# Interface edits in a minibinder against Tautonia cytochrome c

Target, cytochrome c from Tautonia (possibly a single domain): MRRSIPAATLATLALAMPLAARPRSGDDPPPIKQIMETLNKGPDSLTAAIGRNLDKSDPDWVALGEQCREYEANVEQLGRNVPPRGEPASWSRLTTAYLGNARALSAAVKAQDRQAALAAHGKIEQACARCHVNHKP

Starting minibinder, 91 residues: MVDLDSMSFDELFAYLKRRYSELARRDPRDIPDKFLEIVLSSDLSDEEAVEKLERLAEEEGSEFLAVMAEYMRSSPRIRRALRLVAIDYMV

Structure prediction before any mutation:
Amino acid sequence: MRRSIPAATLATLALAMPLAARPRSGDDPPPIKQIMETLNKGPDSLTAAIGRNLDKSDPDWVALGEQCREYEANVEQLGRNVPPRGEPASWSRLTTAYLGNARALSAAVKAQDRQAALAAHGKIEQACARCHVNHKP
Amino acid sequence: MVDLDSMSFDELFAYLKRRYSELARRDPRDIPDKFLEIVLSSDLSDEEAVEKLERLAEEEGSEFLAVMAEYMRSSPRIRRALRLVAIDYMV
Repeated sequence: MRRSIPAATLATLALAMPLAARPRSGDDPPPIKQIMETLNKGPDSLTAAIGRNLDKSDPDWVALGEQCREYEANVEQLGRNVPPRGEPASWSRLTTAYLGNARALSAAVKAQDRQAALAAHGKIEQACARCHVNHKP
Repeated sequence: MVDLDSMSFDELFAYLKRRYSELARRDPRDIPDKFLEIVLSSDLSDEEAVEKLERLAEEEGSEFLAVMAEYMRSSPRIRRALRLVAIDYMV
């Protein structure tokens, strides 16, 4: 309890109660930083691994399918996070669009359409800046 | 001159990341950040992004931007790899 708050009100109050009412943490998404590192950091990230596979003239479509499923799952978890800054409506729109792009990539991979998969992958690559400008601290 | 299109994906990614790092340290920090914003923007076509990089390279006298613009202009494969390097730096 801060000394500037009269003991009579305390506070016990209500200041702690909203936190106790929060949803259970057992269903919380992974932190944004962990998700972004899995998706995008380094040559072994999912974005890079998918790009590596699509660079082949004859891609490994089974491995691509698995990579795209993991990619889509991580993007879905990203949208479940609270943005560290910026408007929640902007975050919802941008993460929903990102998930739509991940699903378009999955569809192209299921169709074994290398050109469509390259186009969808490229759209994902080009989507980073707007989200980062609006929401990255 | 190194033939970038003959490299494997891993060789190309590593080469471009090294070139990025070597050239970026020669400029004020905001110059590489401008590159990242330009190439990772959904608002620009590839042609628009390259032209913007070339103009900015000339305006700033930046070897980093000039070389990055050259890579972006060279082939679709090199563009895709360079964007992955850019993503790695943005994360």

The site comprised helical target residues within M36–D55 and R114–V133, together with loop residues K41, G42, P43 and K136. Binder helix 5 lay across both stretches, helix 1 faced target P43 and G51–D55, and helix 2 and the following loop ran beside target Q126–R130.

All structures and outcomes here came from a prediction model and may not reflect real binding. Each candidate was made from, and compared with, the best design so far, called the template.

## The main helix and its flanks

For this binder, F13K with I87F was predicted to hinder binding severely. F13, in helix 1, had rested on target P43, and I87, in helix 5, against target N40, E125 and C128. The candidate could not be placed reliably, so the effects of the new charge and the bulkier ring could not be separated.

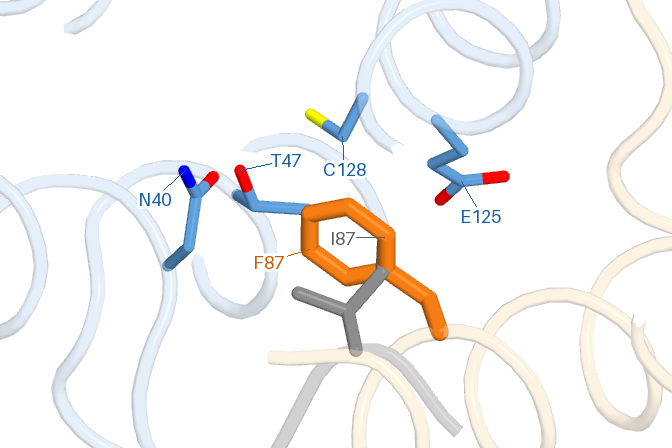
I87F with target N40, T47, E125 and C128; in the close-ups, the old side chain is gray, the new one orange and target residues blue. Here and below, any dashes link polar atoms that lie close in one sampled model; the description keeps to bonds found in a majority of the models.

Predicted affinity was compromised by R77L in helix 5. The arginine had formed a salt bridge with target D55, whereas leucine made no lasting contact. The binder also shifted, and its D10 lost a salt bridge to target R52. The charge pair at D55 probably helped hold this edge in place.

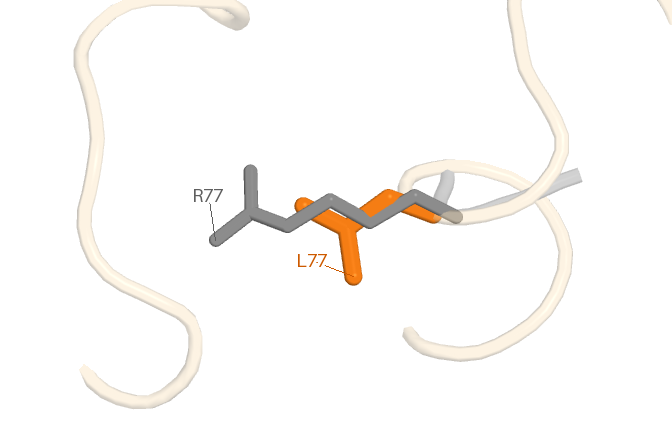
R77L, with the old binder overlaid on the new pose and no target residue near enough to be drawn.

L40I with D43Y sent predicted affinity sharply down. In helix 2, isoleucine kept the contact with target C128 and the backbone hydrogen bond to A129. In the loop, tyrosine only grazed target R130, with which aspartate had formed a salt bridge. That loss was a plausible cause, although binder I87 and M90 also left C128 and neither edit was tested alone.

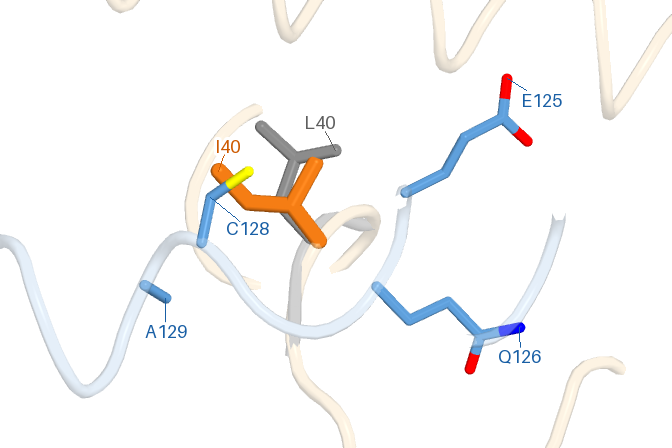
L40I with target E125, Q126, C128 and A129.

With R83E and V91A, the binder was expected to bind far less avidly. R83, in helix 5, had lain against target E125 and Q126, and the terminal V91 against target M36, E37, N40 and K41. No reliable pose emerged. An acid beside E125 and a smaller terminal side chain could each have contributed.

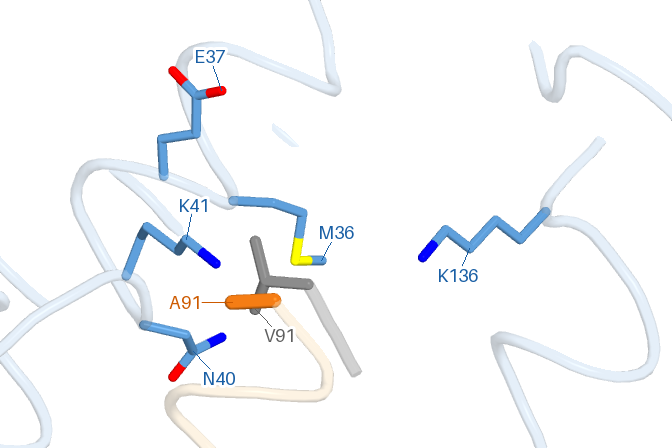
V91A with target M36, E37, N40, K41 and K136.

Modelled binding deteriorated greatly with F9K and M90A. The helix 1 phenylalanine had covered target G51, R52 and D55; lysine instead paired with target D44 and sat near the like-charged R52. At the end of helix 5, alanine lost methionine's packing on target C128, A129 and H132. Binder D10 and R77 also lost their salt bridges, suggesting a wider displacement.

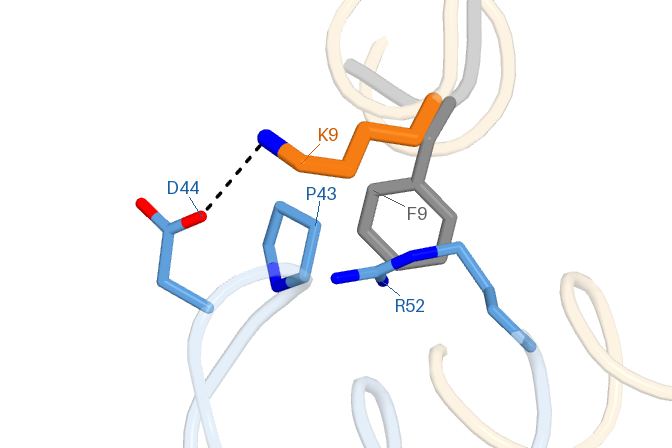
F9K with target P43, D44 and R52, the old binder overlaid on the new pose.

The pair R80G and V91A was predicted to hinder binding. Glycine removed a like charge near target R114, but also the packing on target L118, and it tends to destabilize helices. Alanine still reached target N40 and K41 but no longer M36 or E37. Lost packing at either position may have mattered.

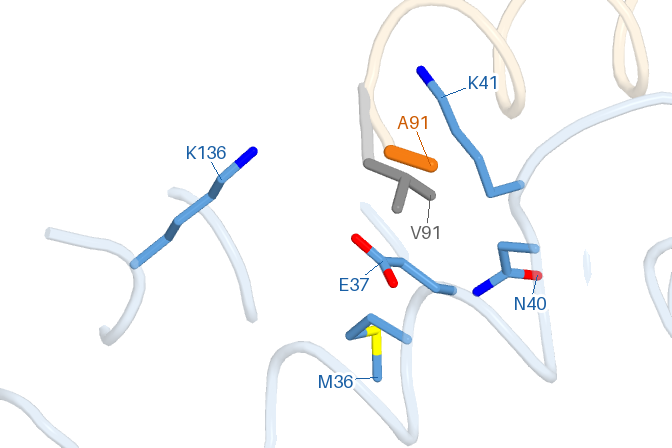
V91A beside target M36, E37, N40, K41 and K136.

## The rim at target P43 and A129

Predicted affinity improved with F13Y, and this candidate became the template. Tyrosine lay on target P43 as phenylalanine had, preserving the favorable pairing of an aromatic ring with proline. Binder D88 gained contact with target G42, while R77 lost packing on target D55. No hydrogen bond from the new hydroxyl to the target appeared, so the contacts did not clearly explain the gain.

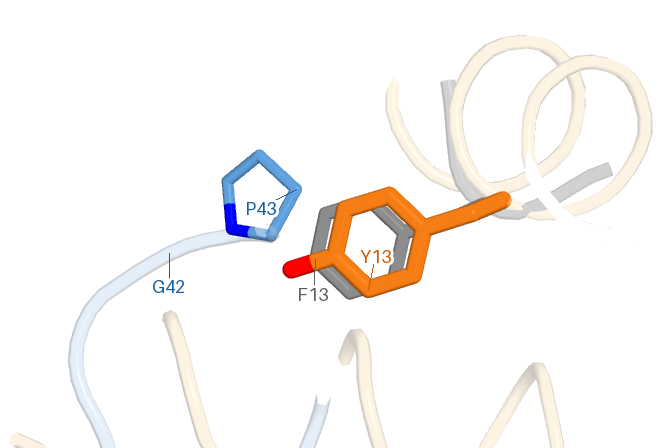
F13Y with target G42 and P43.

The binder edits E37Q and A81I sent predicted affinity up, and both were carried into the template. Glutamine removed a charge from helix 2 and brushed target V133 as well as A129. Isoleucine, in helix 5, just reached target D55, with which alanine had made no stable contact. Binder R77 regained its packing on D55, and R83 formed a hydrogen bond to target Q126. The benefit may therefore have been indirect, and neither edit could be credited alone.

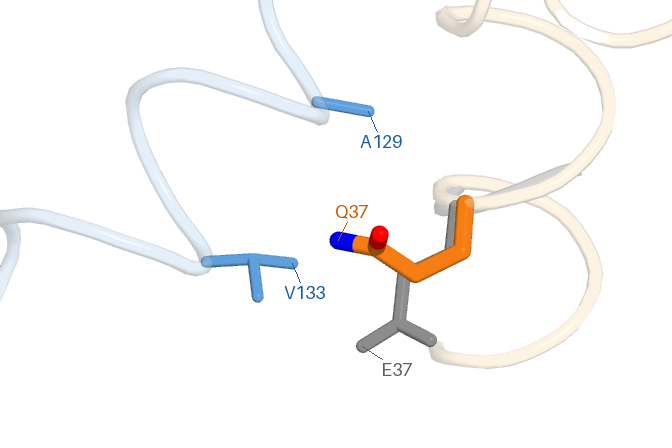
Binder E37Q with target A129 and V133.

## Helix 5 and the C-terminus

With I87Y, the binder was expected to bind much less avidly. Tyrosine kept isoleucine's contacts with target N40, E125 and C128 and added T47. However, binder R83 came away from E125, and D88 lost its backbone hydrogen bond to target K41. The ring was probably too large for this space, a reading consistent with the earlier candidate containing I87F.

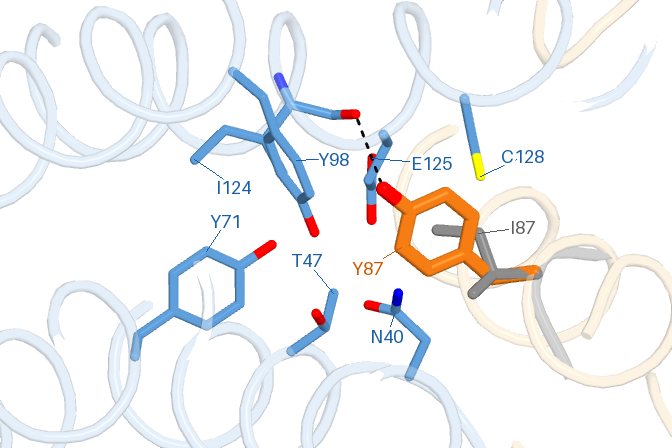
I87Y with target N40, T47, Y71, Y98, I124, E125 and C128.

Modelled binding deteriorated with L40F and V91P. Phenylalanine leaned on target E125, and the backbone hydrogen bond to target A129 disappeared. Proline left valine's patch around target M36 and N40, its backbone bonding to H132 and K136 instead. Binder R83 and I87 both lost contact with E125, suggesting that the pair had unsettled helix 5.

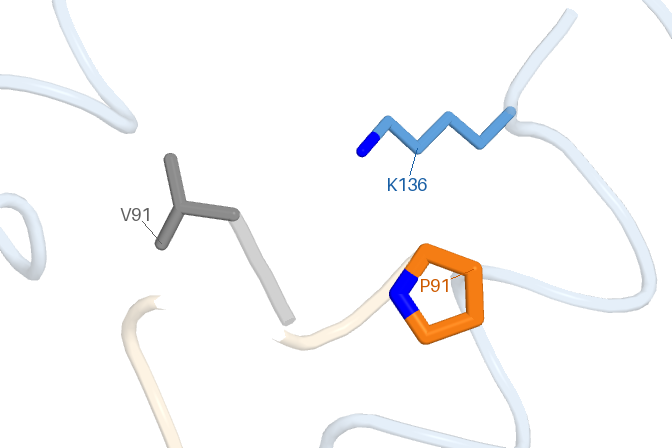
V91P with target K136, the old binder overlaid on the new pose.

R80K together with R83E was predicted to hinder binding. Lysine stayed on target L118, escaped the like charge of R114, and gained a hydrogen bond to H121 and a salt bridge to E125. Glutamate kept the hydrogen bond to target Q126 but set a negative charge beside E125. Repulsion there may have outweighed the lysine's new contacts, although the edits were not separated.

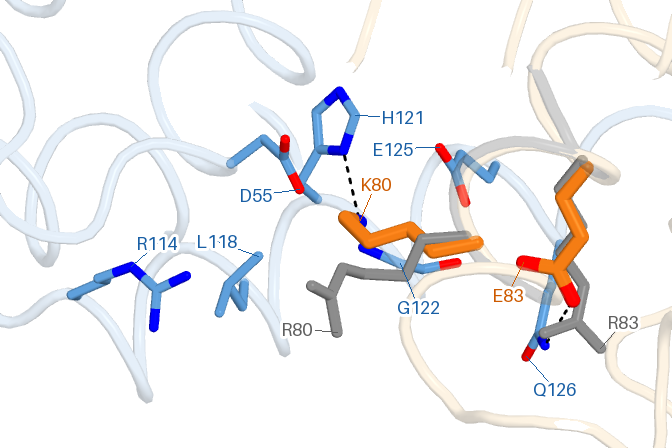
R80K and R83E with target D55, R114, L118, H121, G122, E125 and Q126.

## The edge at target D55

Predicted affinity was compromised by R77Q. Glutamine still lay against target D55, but offered a neutral hydrogen bond in place of the salt bridge. Binder R80 paired with D55 instead, apparently without making up the difference.

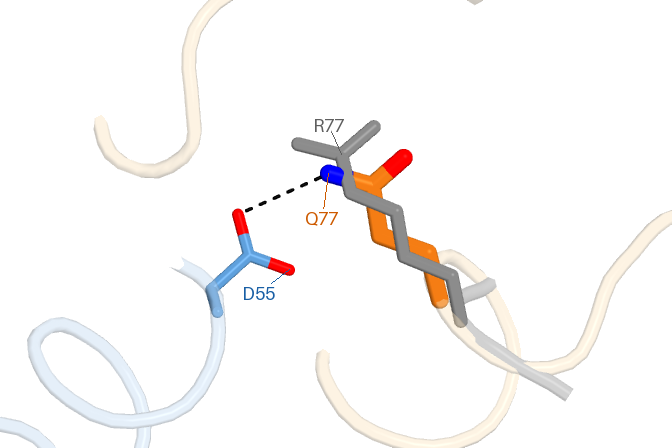
R77Q with target D55.

R77F sent predicted affinity steeply down. The ring rested on target D55 without complementing its charge. Binder R80 again took up the salt bridge, and D88 moved its packing from target G42 to K41. Leucine, glutamine and phenylalanine had all fared worse than arginine, which pointed to a need for positive charge at position 77.

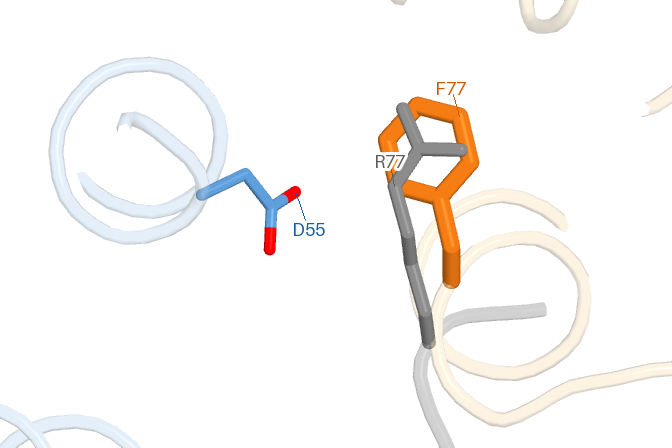
R77F with target D55.

## The ends of helix 5 and the neighboring helix 1

With I81L and M90S, the binder was expected to bind about as before, and the template was retained. Leucine, like isoleucine, only skimmed target D55. Serine lost methionine's packing on target C128, A129 and H132 but kept the backbone hydrogen bond to K136. Binder L40 gained packing and a backbone hydrogen bond at C128, which may have compensated.

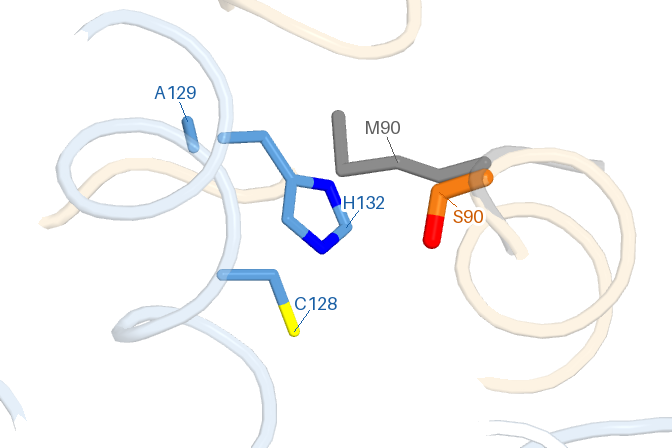
M90S with target C128, A129 and H132.

Modelled binding deteriorated greatly with F9I and Y13H. Isoleucine still touched target R52 and D55 but not G51, where the absence of a side chain leaves room for a flat ring. Histidine did not maintain tyrosine's contact with target P43, and binder D88 lost contact with G42. Helix 1 appeared to need at least one of its two larger rings.

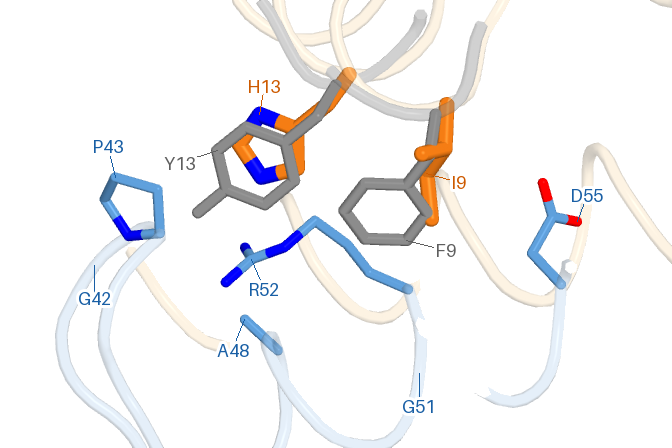
F9I and Y13H with target G42, P43, A48, G51, R52 and D55.

D88L combined with V91Y was predicted to hinder binding. The helix 5 aspartate had made a salt bridge with target K41 and hydrogen bonds to K41 and G42; leucine merely brushed G42. Tyrosine retained only target M36 from valine's patch. Both edits loosened contact around K41, so either could have been responsible.

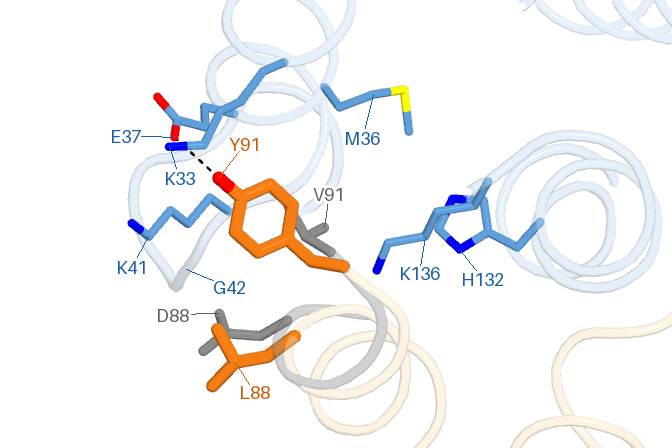
D88L and V91Y with target K33, M36, E37, K41, G42, H132 and K136.

Predicted affinity was compromised by R83W. Tryptophan still lay on target Q126, but lost arginine's hydrogen bond to it and the contact with E125. Binder I87 and M90 also withdrew from target C128. New hydrogen bonds from binder S41 and D46 to Q126 did not rescue the candidate, suggesting that a flexible, positive side chain suited this position better.

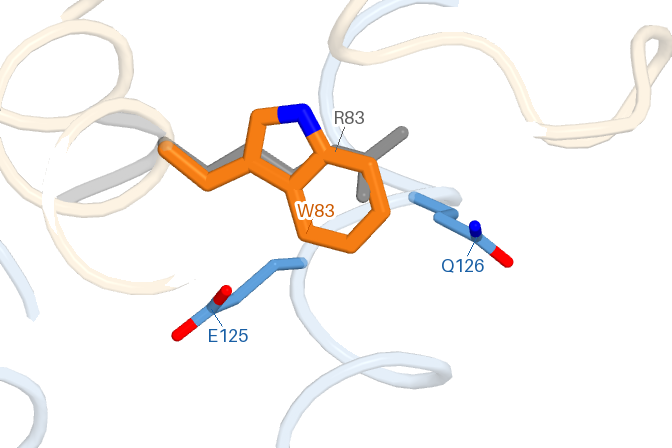
R83W with target E125 and Q126.

D10Y, in helix 1, sent predicted affinity down. Tyrosine packed against target P43 and R52 and hydrogen-bonded to D44 and R52, but the aspartate's salt bridge to R52 was gone, and binder F9 slipped off target G51. The charge pair and the seating of F9 were apparently worth more than the added contacts.

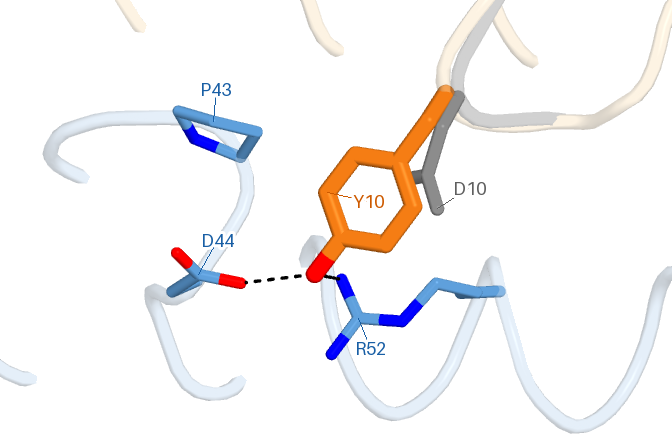
D10Y with target P43, D44 and R52.

## What the predictions favored

The best design carried F13Y, E37Q and A81I. It had a confidently modelled interface and was predicted to bind far better than the starting design.

Final sequence: MVDLDSMSFDELYAYLKRRYSELARRDPRDIPDKFLQIVLSSDLSDEEAVEKLERLAEEEGSEFLAVMAEYMRSSPRIRRILRLVAIDYMV

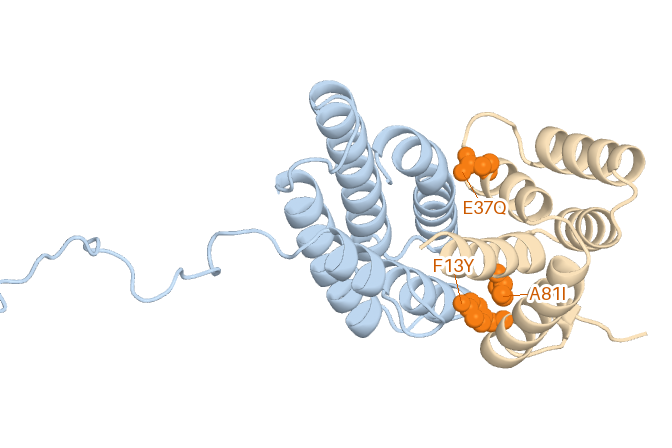
The final complex, with the target pale blue, the binder pale orange and side chains that differ from the start as orange spheres.

The predictions favored a main helix with compact aliphatic side chains at its center: binder I87 against target N40, E125 and C128, and the never-edited L84 beside it. Around these they favored complementary charges, most clearly binder R77 opposite target D55 and binder D10 opposite target R52, with R83 lying along target E125 and Q126. Helix 1 did best with aromatic rings, F9 over target G51 and Y13 on target P43.

Paired edits gave more tentative support to binder D43 opposite target R130, D88 opposite target K41, V91 on the patch from target M36 to K41, and L40 with its backbone bonded to target A129. Binder Q37 and I81 were favored together, while positions 81 and 90 tolerated one joint replacement.

The changes to avoid, by these predictions, were a large ring at binder position 87 or 83, removal of the charge at 77 or 10, and probably an acid at 83. New contacts gave no predicted benefit when they came at the cost of an established salt bridge.